Mutating a nanobody against a MarR family regulator

The target is a MarR family transcriptional regulator from Actinomycetes, and the sequence may cover just one domain of it. The site is a mostly helical surface with a short adjoining loop. The binder is a 126-residue nanobody, numbered sequentially rather than by an antibody scheme. All structures and binding effects here are model predictions, so experiments could show something different.

Target sequence: MSAQPESPQDSTTTRLYLALGRLNRALRRDAKDATIGHGGLSALATLIEQGPQRAGTLAETEGITAPAMTRIVNSLVELGYVERTPDPADGRAQLVAPTTSGTALVLDKRAVRLRALQERLDRLSEDERAAVTTALAALENLTSEMS

Starting nanobody: QVQLQESGGGLVMTGGSLRLSCAVSGRTISTYNMAWFRQAPGKEREFVSGMNSNTGYTYSADSVKDRFTISRDKTKNTVYLQMNSLKPEDTAVYYCAAGDKNRGFFYLLFGLSAYWGQGTQVTVSS

Modelled complex:
Amino acid sequence: MSAQPESPQDSTTTRLYLALGRLNRALRRDAKDATIGHGGLSALATLIEQGPQRAGTLAETEGITAPAMTRIVNSLVELGYVERTPDPADGRAQLVAPTTSGTALVLDKRAVRLRALQERLDRLSEDERAAVTTALAALENLTSEMS
Amino acid sequence: QVQLQESGGGLVMTGGSLRLSCAVSGRTISTYNMAWFRQAPGKEREFVSGMNSNTGYTYSADSVKDRFTISRDKTKNTVYLQMNSLKPEDTAVYYCAAGDKNRGFFYLLFGLSAYWGQGTQVTVSS
Repeated sequence: MSAQPESPQDSTTTRLYLALGRLNRALRRDAKDATIGHGGLSALATLIEQGPQRAGTLAETEGITAPAMTRIVNSLVELGYVERTPDPADGRAQLVAPTTSGTALVLDKRAVRLRALQERLDRLSEDERAAVTTALAALENLTSEMS
Repeated sequence: QVQLQESGGGLVMTGGSLRLSCAVSGRTISTYNMAWFRQAPGKEREFVSGMNSNTGYTYSADSVKDRFTISRDKTKNTVYLQMNSLKPEDTAVYYCAAGDKNRGFFYLLFGLSAYWGQGTQVTVSS
């Protein structure tokens, strides 16, 4: 047991960061996400949310190197989940865009994770579920873009 | 605040076409991701086709992807669903939905945090 007290801000922020990360990891395990890697699902979700973009831009968004993103994109193209199309603004460049099959895959994997989360929420007490519900708007605002 | 009004539904023969319209009032459609959903009797509401507001990129469910096309007219503040090669299994109430861009496109695809129209009936007969 540590004898040093943590600052309230550091403890709350640290606990939230760890709890969110551990919950997300647990939901991935419960959903048995094995078909494509997490990097591939993340890149595909970004394409669906933000629209077609160059692989370099996608690499920056995902926080990985351009060669790593190229490998991910090539795999997704081979599996039929994304496609390359000419950039309308610069015909020499190519955009990566999601296919209908890629969108369906992401939606299916998210639905499975939602079921896993529901099962975990069902194990909470009524007071604990109410606390989660009360926090939803704040949690959603943490991810909002600046207006 | 924002209101959605669908129109263009009706009775059509198998193989026919319809164009649904969703008139948006209160706000410009460019502030929302837009989608069409449908609900057949005894089934859950399901996603049909959607449009990312920022890019105009569209997505459609596999069951309709080669037959239905979502589009918009910013000057008329209206979203459309062109439905071709209609089949009896397309019979449903069709709903227009407007999604808060701050929640993202996936919230809309799950039918969350959306404003809904009242729906328009499409019936496809043999």

At the start, the binder's CDR3 lies against target residues Ala45, Ile48, Glu49, Val106, Leu107, Arg110 and Leu114, and also reaches Glu140. Its CDR2 sits around the target's Ile48, Pro52, Pro98 and Thr103. Each step mutates the best design so far, called the parent, and mutations always refer to the binder.

1. The binder with F105Y and S113A should bind more avidly than the parent, here the starting design. In CDR3, Tyr105 does what phenylalanine did, resting on the target's Ile48 and hydrogen bonding through its backbone to Glu49. Position 113 makes no lasting contact as serine or alanine. The contacts don't explain the gain, but both mutations carry forward.

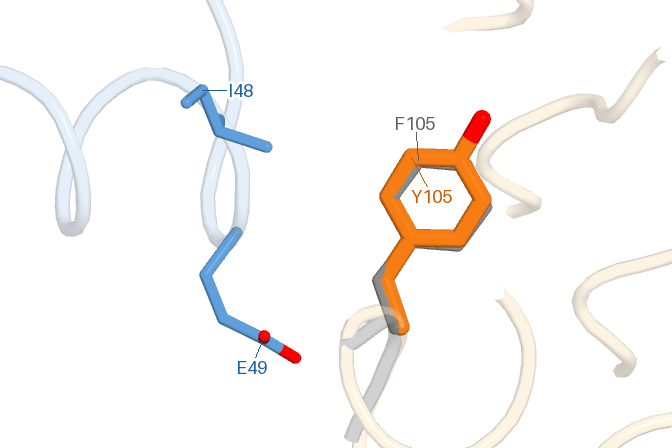
F105Y beside target Ile48 and Glu49, with the old side chain in gray, the new one in orange and target residues in blue. Dashes in these pictures mark polar contacts in a single prediction; the text goes by what most predictions agree on, which may be fewer bonds.

2. The CDR3 pair F106L and Y107D is predicted to outperform the parent. Leu106 covers the target's Ala45, Ile48, Glu49, Val106 and Leu107 as phenylalanine did, but leaves Arg110. Asp107 gives up tyrosine's hydrogen bond and packing with target Glu140 and forms a salt bridge with Arg110. The binder's Phe110 also shifts from target Leu107 to Ala111. An aliphatic side chain on the hydrophobic patch and an acid beside the arginine plausibly suit this surface, though their effects can't be separated. Both are kept.

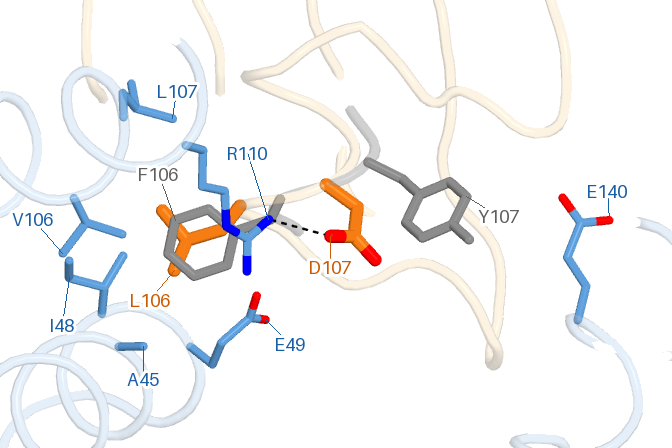
F106L and Y107D with target Ala45, Ile48, Glu49, Val106, Leu107, Arg110 and Glu140.

3. For Y57S with L106F, the predicted binding outlook is strongly negative. In CDR2, Tyr57 lies against the target's Pro52 and Pro98, while the small serine holds no steady contact. Phe106 keeps leucine's partners and adds target Arg110, so a longer contact list is no guarantee of a better design. Losing the ring against the prolines may contribute, as may the returning bulk at 106. The parent stays.

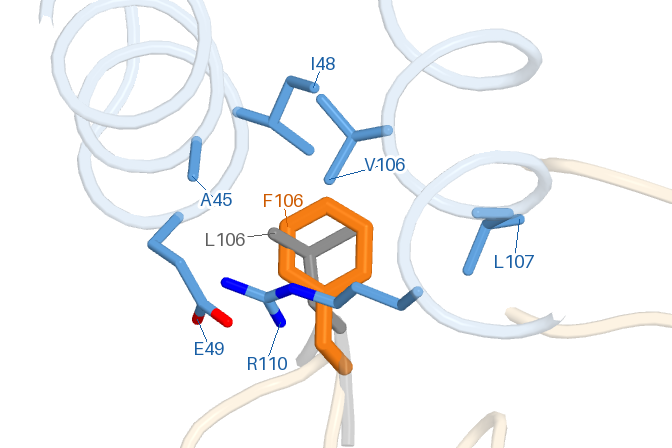
L106F among target Ala45, Ile48, Glu49, Val106, Leu107 and Arg110.

4. With Y59M and L109E, the modelled interaction loses a great deal of strength. In the parent, CDR2's Tyr59 spreads over the target's Thr100, Thr103, Ala104 and Leu107, and the binder's Leu109 also touches that leucine. The variant can't be placed on the target with confidence, so its contacts are unknown. A charge beside a hydrophobic residue and the loss of a broad ring are both plausible costs. Neither mutation is kept.

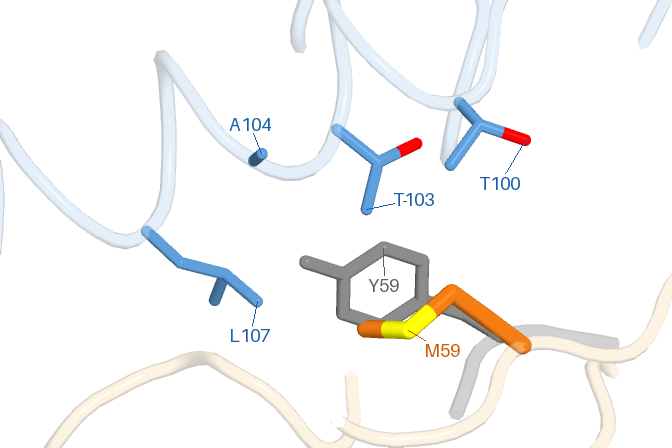
Y59M laid onto the earlier design's pose, near target Thr100, Thr103, Ala104 and Leu107.

5. L108V and F110L make predicted binding stronger. Binder position 108 has no steady contact either way. Leu110 keeps phenylalanine's contacts with the target's Arg110 and Ala111 and trades Leu114 for Leu107, while the binder's Leu112 picks up Leu114. The smaller side chain may let CDR3 settle better along this helix. The salt bridge from binder Asp107 disappears, so the improvement evidently doesn't need it. This variant becomes the parent.

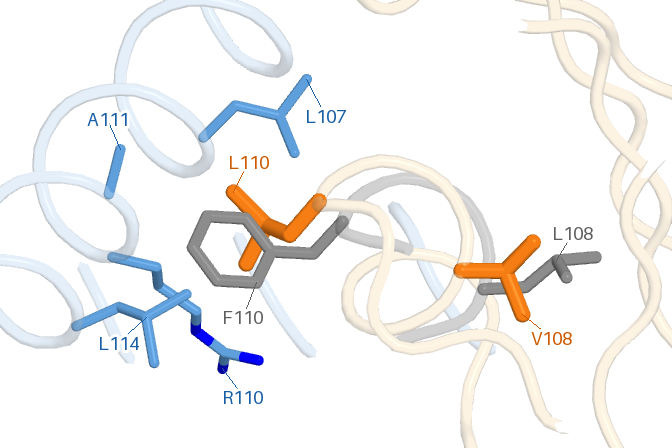
F110L and L108V with target Leu107, Arg110, Ala111 and Leu114.

6. The binder with N52I and L106Y should bind far less avidly than the parent. Asn52 in CDR2 hydrogen bonds to the backbone of target Ile48 and Glu49, which an isoleucine side chain cannot do. Tyrosine also brings a large, polar-tipped ring to the patch that binder Leu106 covers. No reliable pose emerges, so either change could be responsible, and both are dropped.

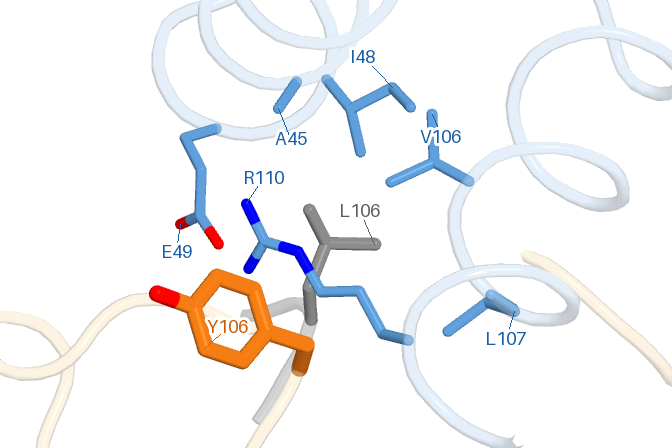
L106Y laid onto the earlier design's pose, among target Ala45, Ile48, Glu49, Val106, Leu107 and Arg110.

7. Y105V with L106V is predicted to underperform the parent by a wide margin. The binder's Val105 still touches target Ile48 and adds Glu49, and both positions keep their backbone bonds to Glu49. Its Val106, however, loses target Ala45 and Leu107 while picking up Arg110. In CDR2, Asn52 loses its bond to Ile48, and Tyr59 moves from the target's threonines toward Ile48. Short, branched side chains may fit this stretch poorly enough to disturb the neighboring loop. The parent is unchanged.

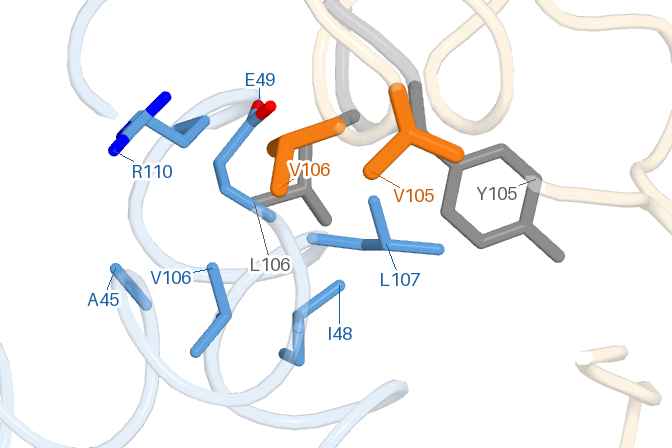
L106V and Y105V with target Ala45, Ile48, Glu49, Val106, Leu107 and Arg110.

8. For Y57W and D107T, the predicted outlook is negative. Trp57 rests on the target's Pro52 just as tyrosine does, gaining no partner from its larger ring. Asp107 only grazes target Arg110 in this parent, and threonine has no steady contact. Removing an acid near the arginine could cost something, but the contacts say little. A new salt bridge from binder Arg103 to target Glu140 doesn't rescue the pair, which is discarded.

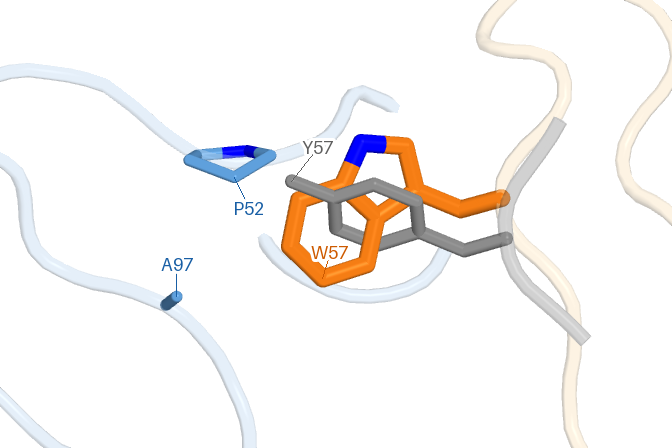
Y57W near target Pro52 and Ala97.

9. With Y105F and D107Y, the computed interaction weakens sharply. Both restore starting residues. Phe105 keeps its contacts with target Ile48 and Glu49, while Tyr107 finds no steady partner, not even its former Glu140. The binder's Tyr57 swaps packing on target Pro52 for a hydrogen bond to Thr103, and its Leu112 leaves target Leu114. The damage may lie in these indirect shifts at the edges of the site. The parent stands.

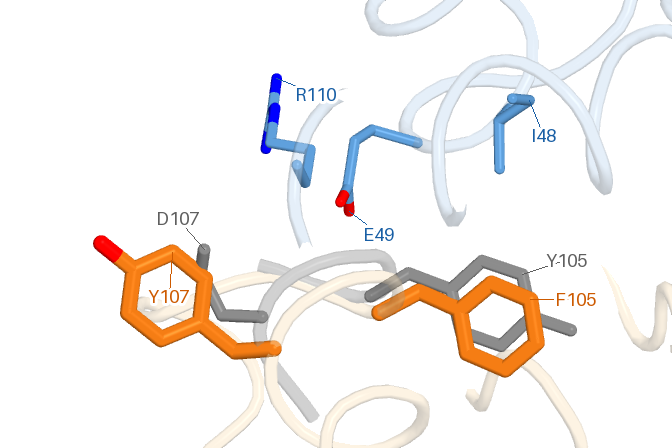
Y105F and D107Y with target Ile48, Glu49 and Arg110.

10. Y59N and L106Y make predicted binding much weaker. Asn59 replaces tyrosine's broad packing with a hydrogen bond to target Thr103. Tyr106 hydrogen bonds to the target's Arg110 but loses its Val106 and Leu107. The pose shifts, and binder Asn52 lets go of the Ile48 backbone. The new polar contacts apparently don't repay what is lost, and neither mutation carries forward.

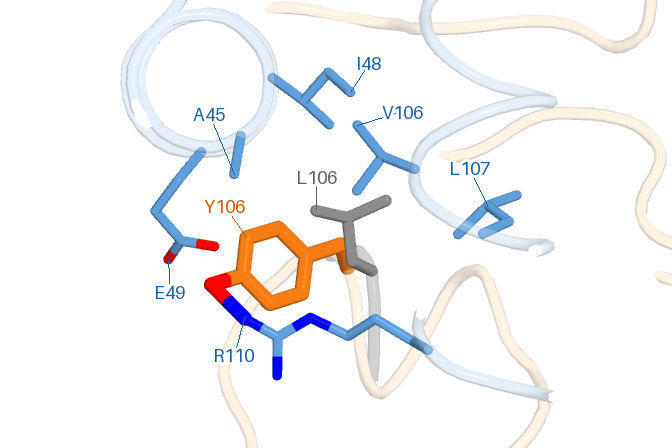
L106Y with target Ala45, Ile48, Glu49, Val106, Leu107 and Arg110.

11. The binder with Y59L and L106M should bind much less avidly than the parent. Leu59 touches only target Ile48, abandoning tyrosine's patch. Met106 gains the target's Arg110 but no longer packs against Glu49 or Leu107. The pose moves here too, and the binder's Asn52 and Tyr105 both lose Ile48. Since both new residues are hydrophobic, shape seems to matter as well as greasiness. The pair is dropped.

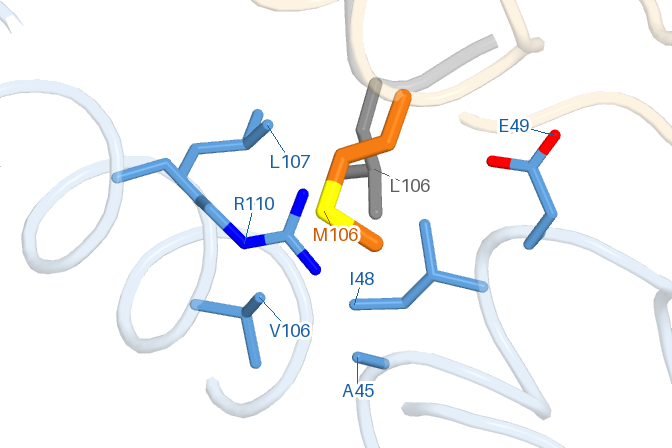
L106M with target Ala45, Ile48, Glu49, Val106, Leu107 and Arg110.

12. L106Q with L110V is predicted to fall far short of the parent. Gln106 keeps most of leucine's packing and adds hydrogen bonds to the target's Glu49, Arg110 and Ala45 backbone. The shorter Val110 loses target Ala111, and binder Asp107 regains its salt bridge. The extra polar bonds may not cover the cost of stripping water from those groups, or the lost packing may matter more. The parent remains.

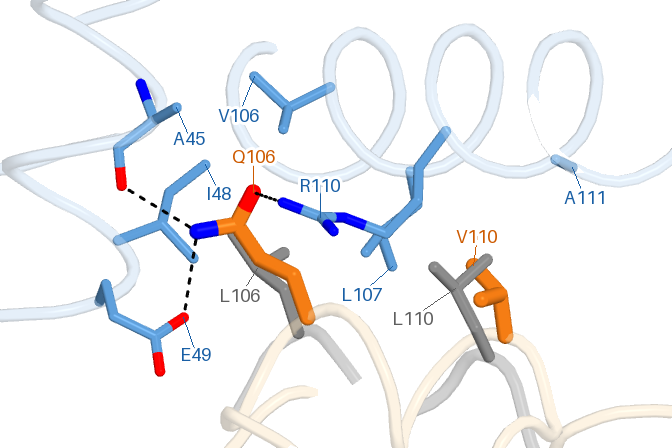
L106Q and L110V with target Ala45, Ile48, Glu49, Val106, Leu107, Arg110 and Ala111.

13. For Y59H with G104H, the predicted outlook is about neutral. His59 leaves tyrosine's patch for target Ile48, and His104 in CDR3 only brushes Glu49, as glycine did. The binder's Leu106 and Leu110 lose target Leu107, but its framework Phe47 takes up that contact, and its Thr55 and Tyr57 reach target Gln50 and Gly51. These gains may offset the losses, so tyrosine's patch looks replaceable in this setting. With no clear advantage, the parent stays.

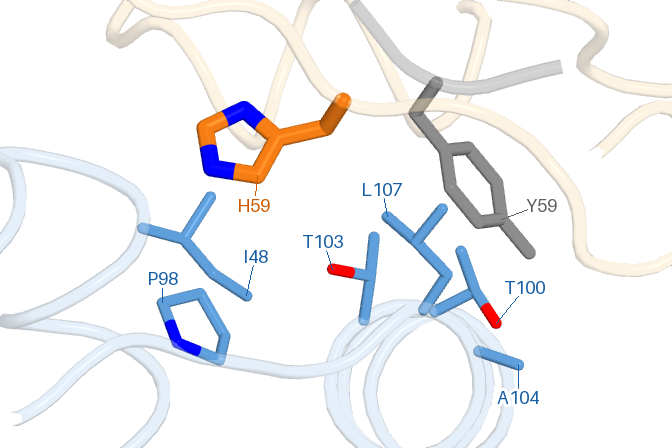
Y59H near target Ile48, Pro98, Thr100, Thr103, Ala104 and Leu107.

14. With Y57N and L106S, the modelled interaction loses strength. Asn57 hardly reaches the target's Pro52. Ser106 gives up all of leucine's packing, keeping the backbone bond and adding hydrogen bonds to target Glu49 and Arg110. Lost packing is a reasonable explanation, though the contacts don't show why the drop is milder than for pairs with more conservative changes at 106. Neither mutation is retained.

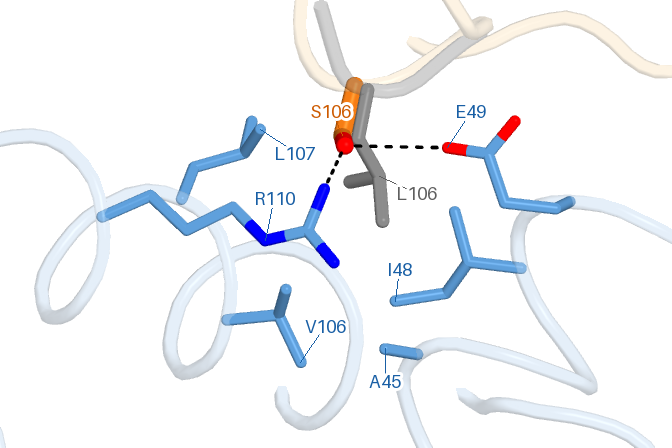
L106S with target Ala45, Ile48, Glu49, Val106, Leu107 and Arg110.

15. Y57W and Y105T make predicted binding weaker. Trp57 keeps target Pro52 and adds Ala97. Thr105 retains the backbone bond but lies against target Glu49 instead of Ile48. The binder's Asn52 loses its Ile48 bond, while Tyr59 turns toward Ile48 and away from target Thr100 and Ala104. The resemblance to step 7 suggests that a ring at 105 helps keep CDR2 seated, though neither step isolates it. The parent is kept.

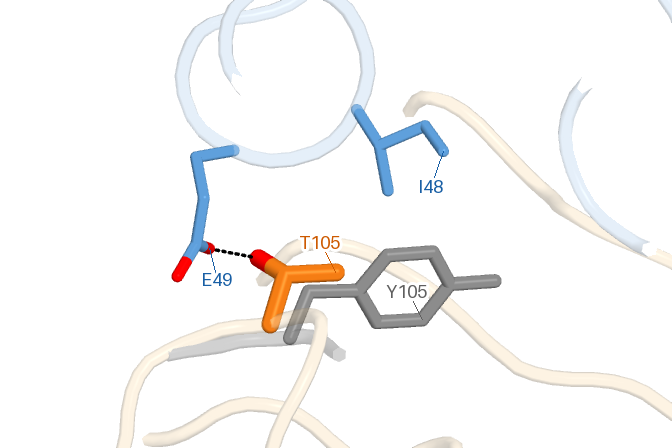
Y105T beside target Ile48 and Glu49.

16. The binder with Y57F and G104M should bind about as avidly as the parent. Phe57 sits on the target's Pro52 as tyrosine does, which suggests the hydroxyl is dispensable there. Met104 packs against target Glu49, which glycine scarcely touches, without an evident net benefit. The parent stays in place.

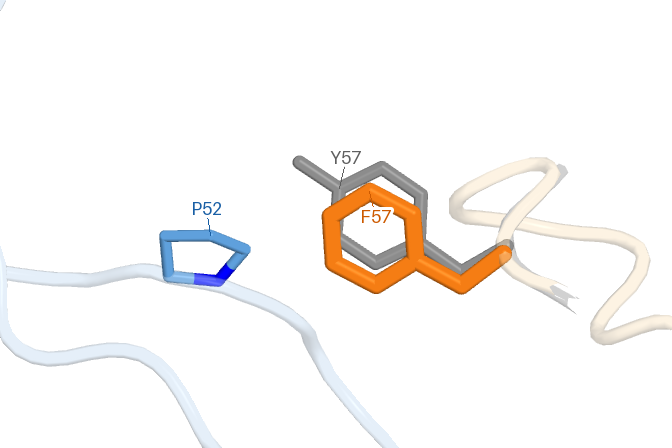
Y57F beside target Pro52.

17. Y105F with L110F is predicted to underperform the parent. Phe105 has the same contacts as tyrosine. Phe110 trades target Leu107 for Leu114, the binder's Leu112 loses Leu114, and its Asp107 salt bridge returns, reversing the changes of step 5. Binder Tyr57 also leaves target Pro52, as in step 9, hinting at an indirect role for the Tyr105 hydroxyl. Both mutations are dropped.

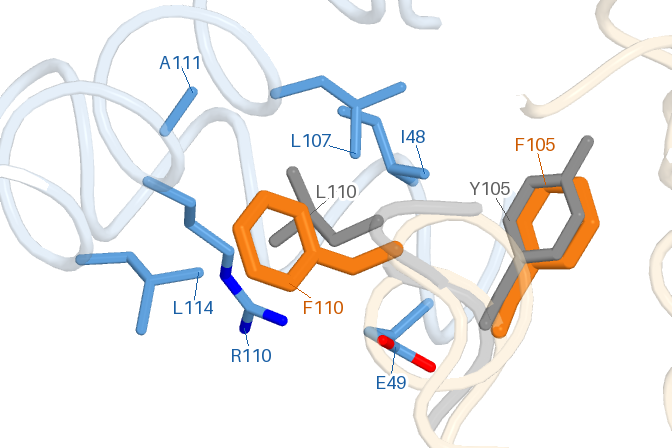
L110F and Y105F with target Ile48, Glu49, Leu107, Arg110, Ala111 and Leu114.

The best design overall comes from step 5 and carries F105Y, F106L, Y107D, L108V, F110L and S113A, all in CDR3. It is predicted to bind far better than the start, with a confidently modelled interface.

Final nanobody: QVQLQESGGGLVMTGGSLRLSCAVSGRTISTYNMAWFRQAPGKEREFVSGMNSNTGYTYSADSVKDRFTISRDKTKNTVYLQMNSLKPEDTAVYYCAAGDKNRGYLDVLLGLAAYWGQGTQVTVSS

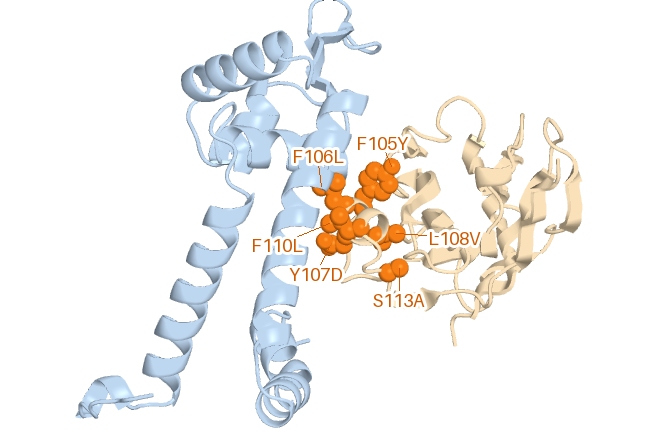
The whole final complex, with the target in pale blue, the binder in pale orange and side chains that differ from the start as orange spheres.

Mutations came in pairs, so preferences at single positions are inferences. The predictions favor a leucine-rich CDR3 against the target's helices. Binder Leu106 covers target Ala45, Ile48, Glu49, Val106 and Leu107, and every pair that replaced it fared worse. Binder Leu109 and Leu110 share target Leu107, with Leu110 extending to Arg110 and Ala111, while binder Leu112 covers Leu114. Tyrosine is favored at binder position 105, against target Ile48, and the backbones of 105 and 106 bond to Glu49. Aspartate is favored at binder position 107, even without a persistent salt bridge.

In CDR2, the predictions favor Asn52 for bonding to the backbone of target Ile48 and Glu49, tyrosine or phenylalanine at 57 against target Pro52, and a ring at 59, either tyrosine or, alongside His104, histidine. They argue against short branched residues at 105, non-aromatic residues at 59, small polar residues or tryptophan at 57, and probably a charge at 109. Most consistently, they disfavor giving up well-fitted hydrophobic packing for extra hydrogen bonds or salt bridges.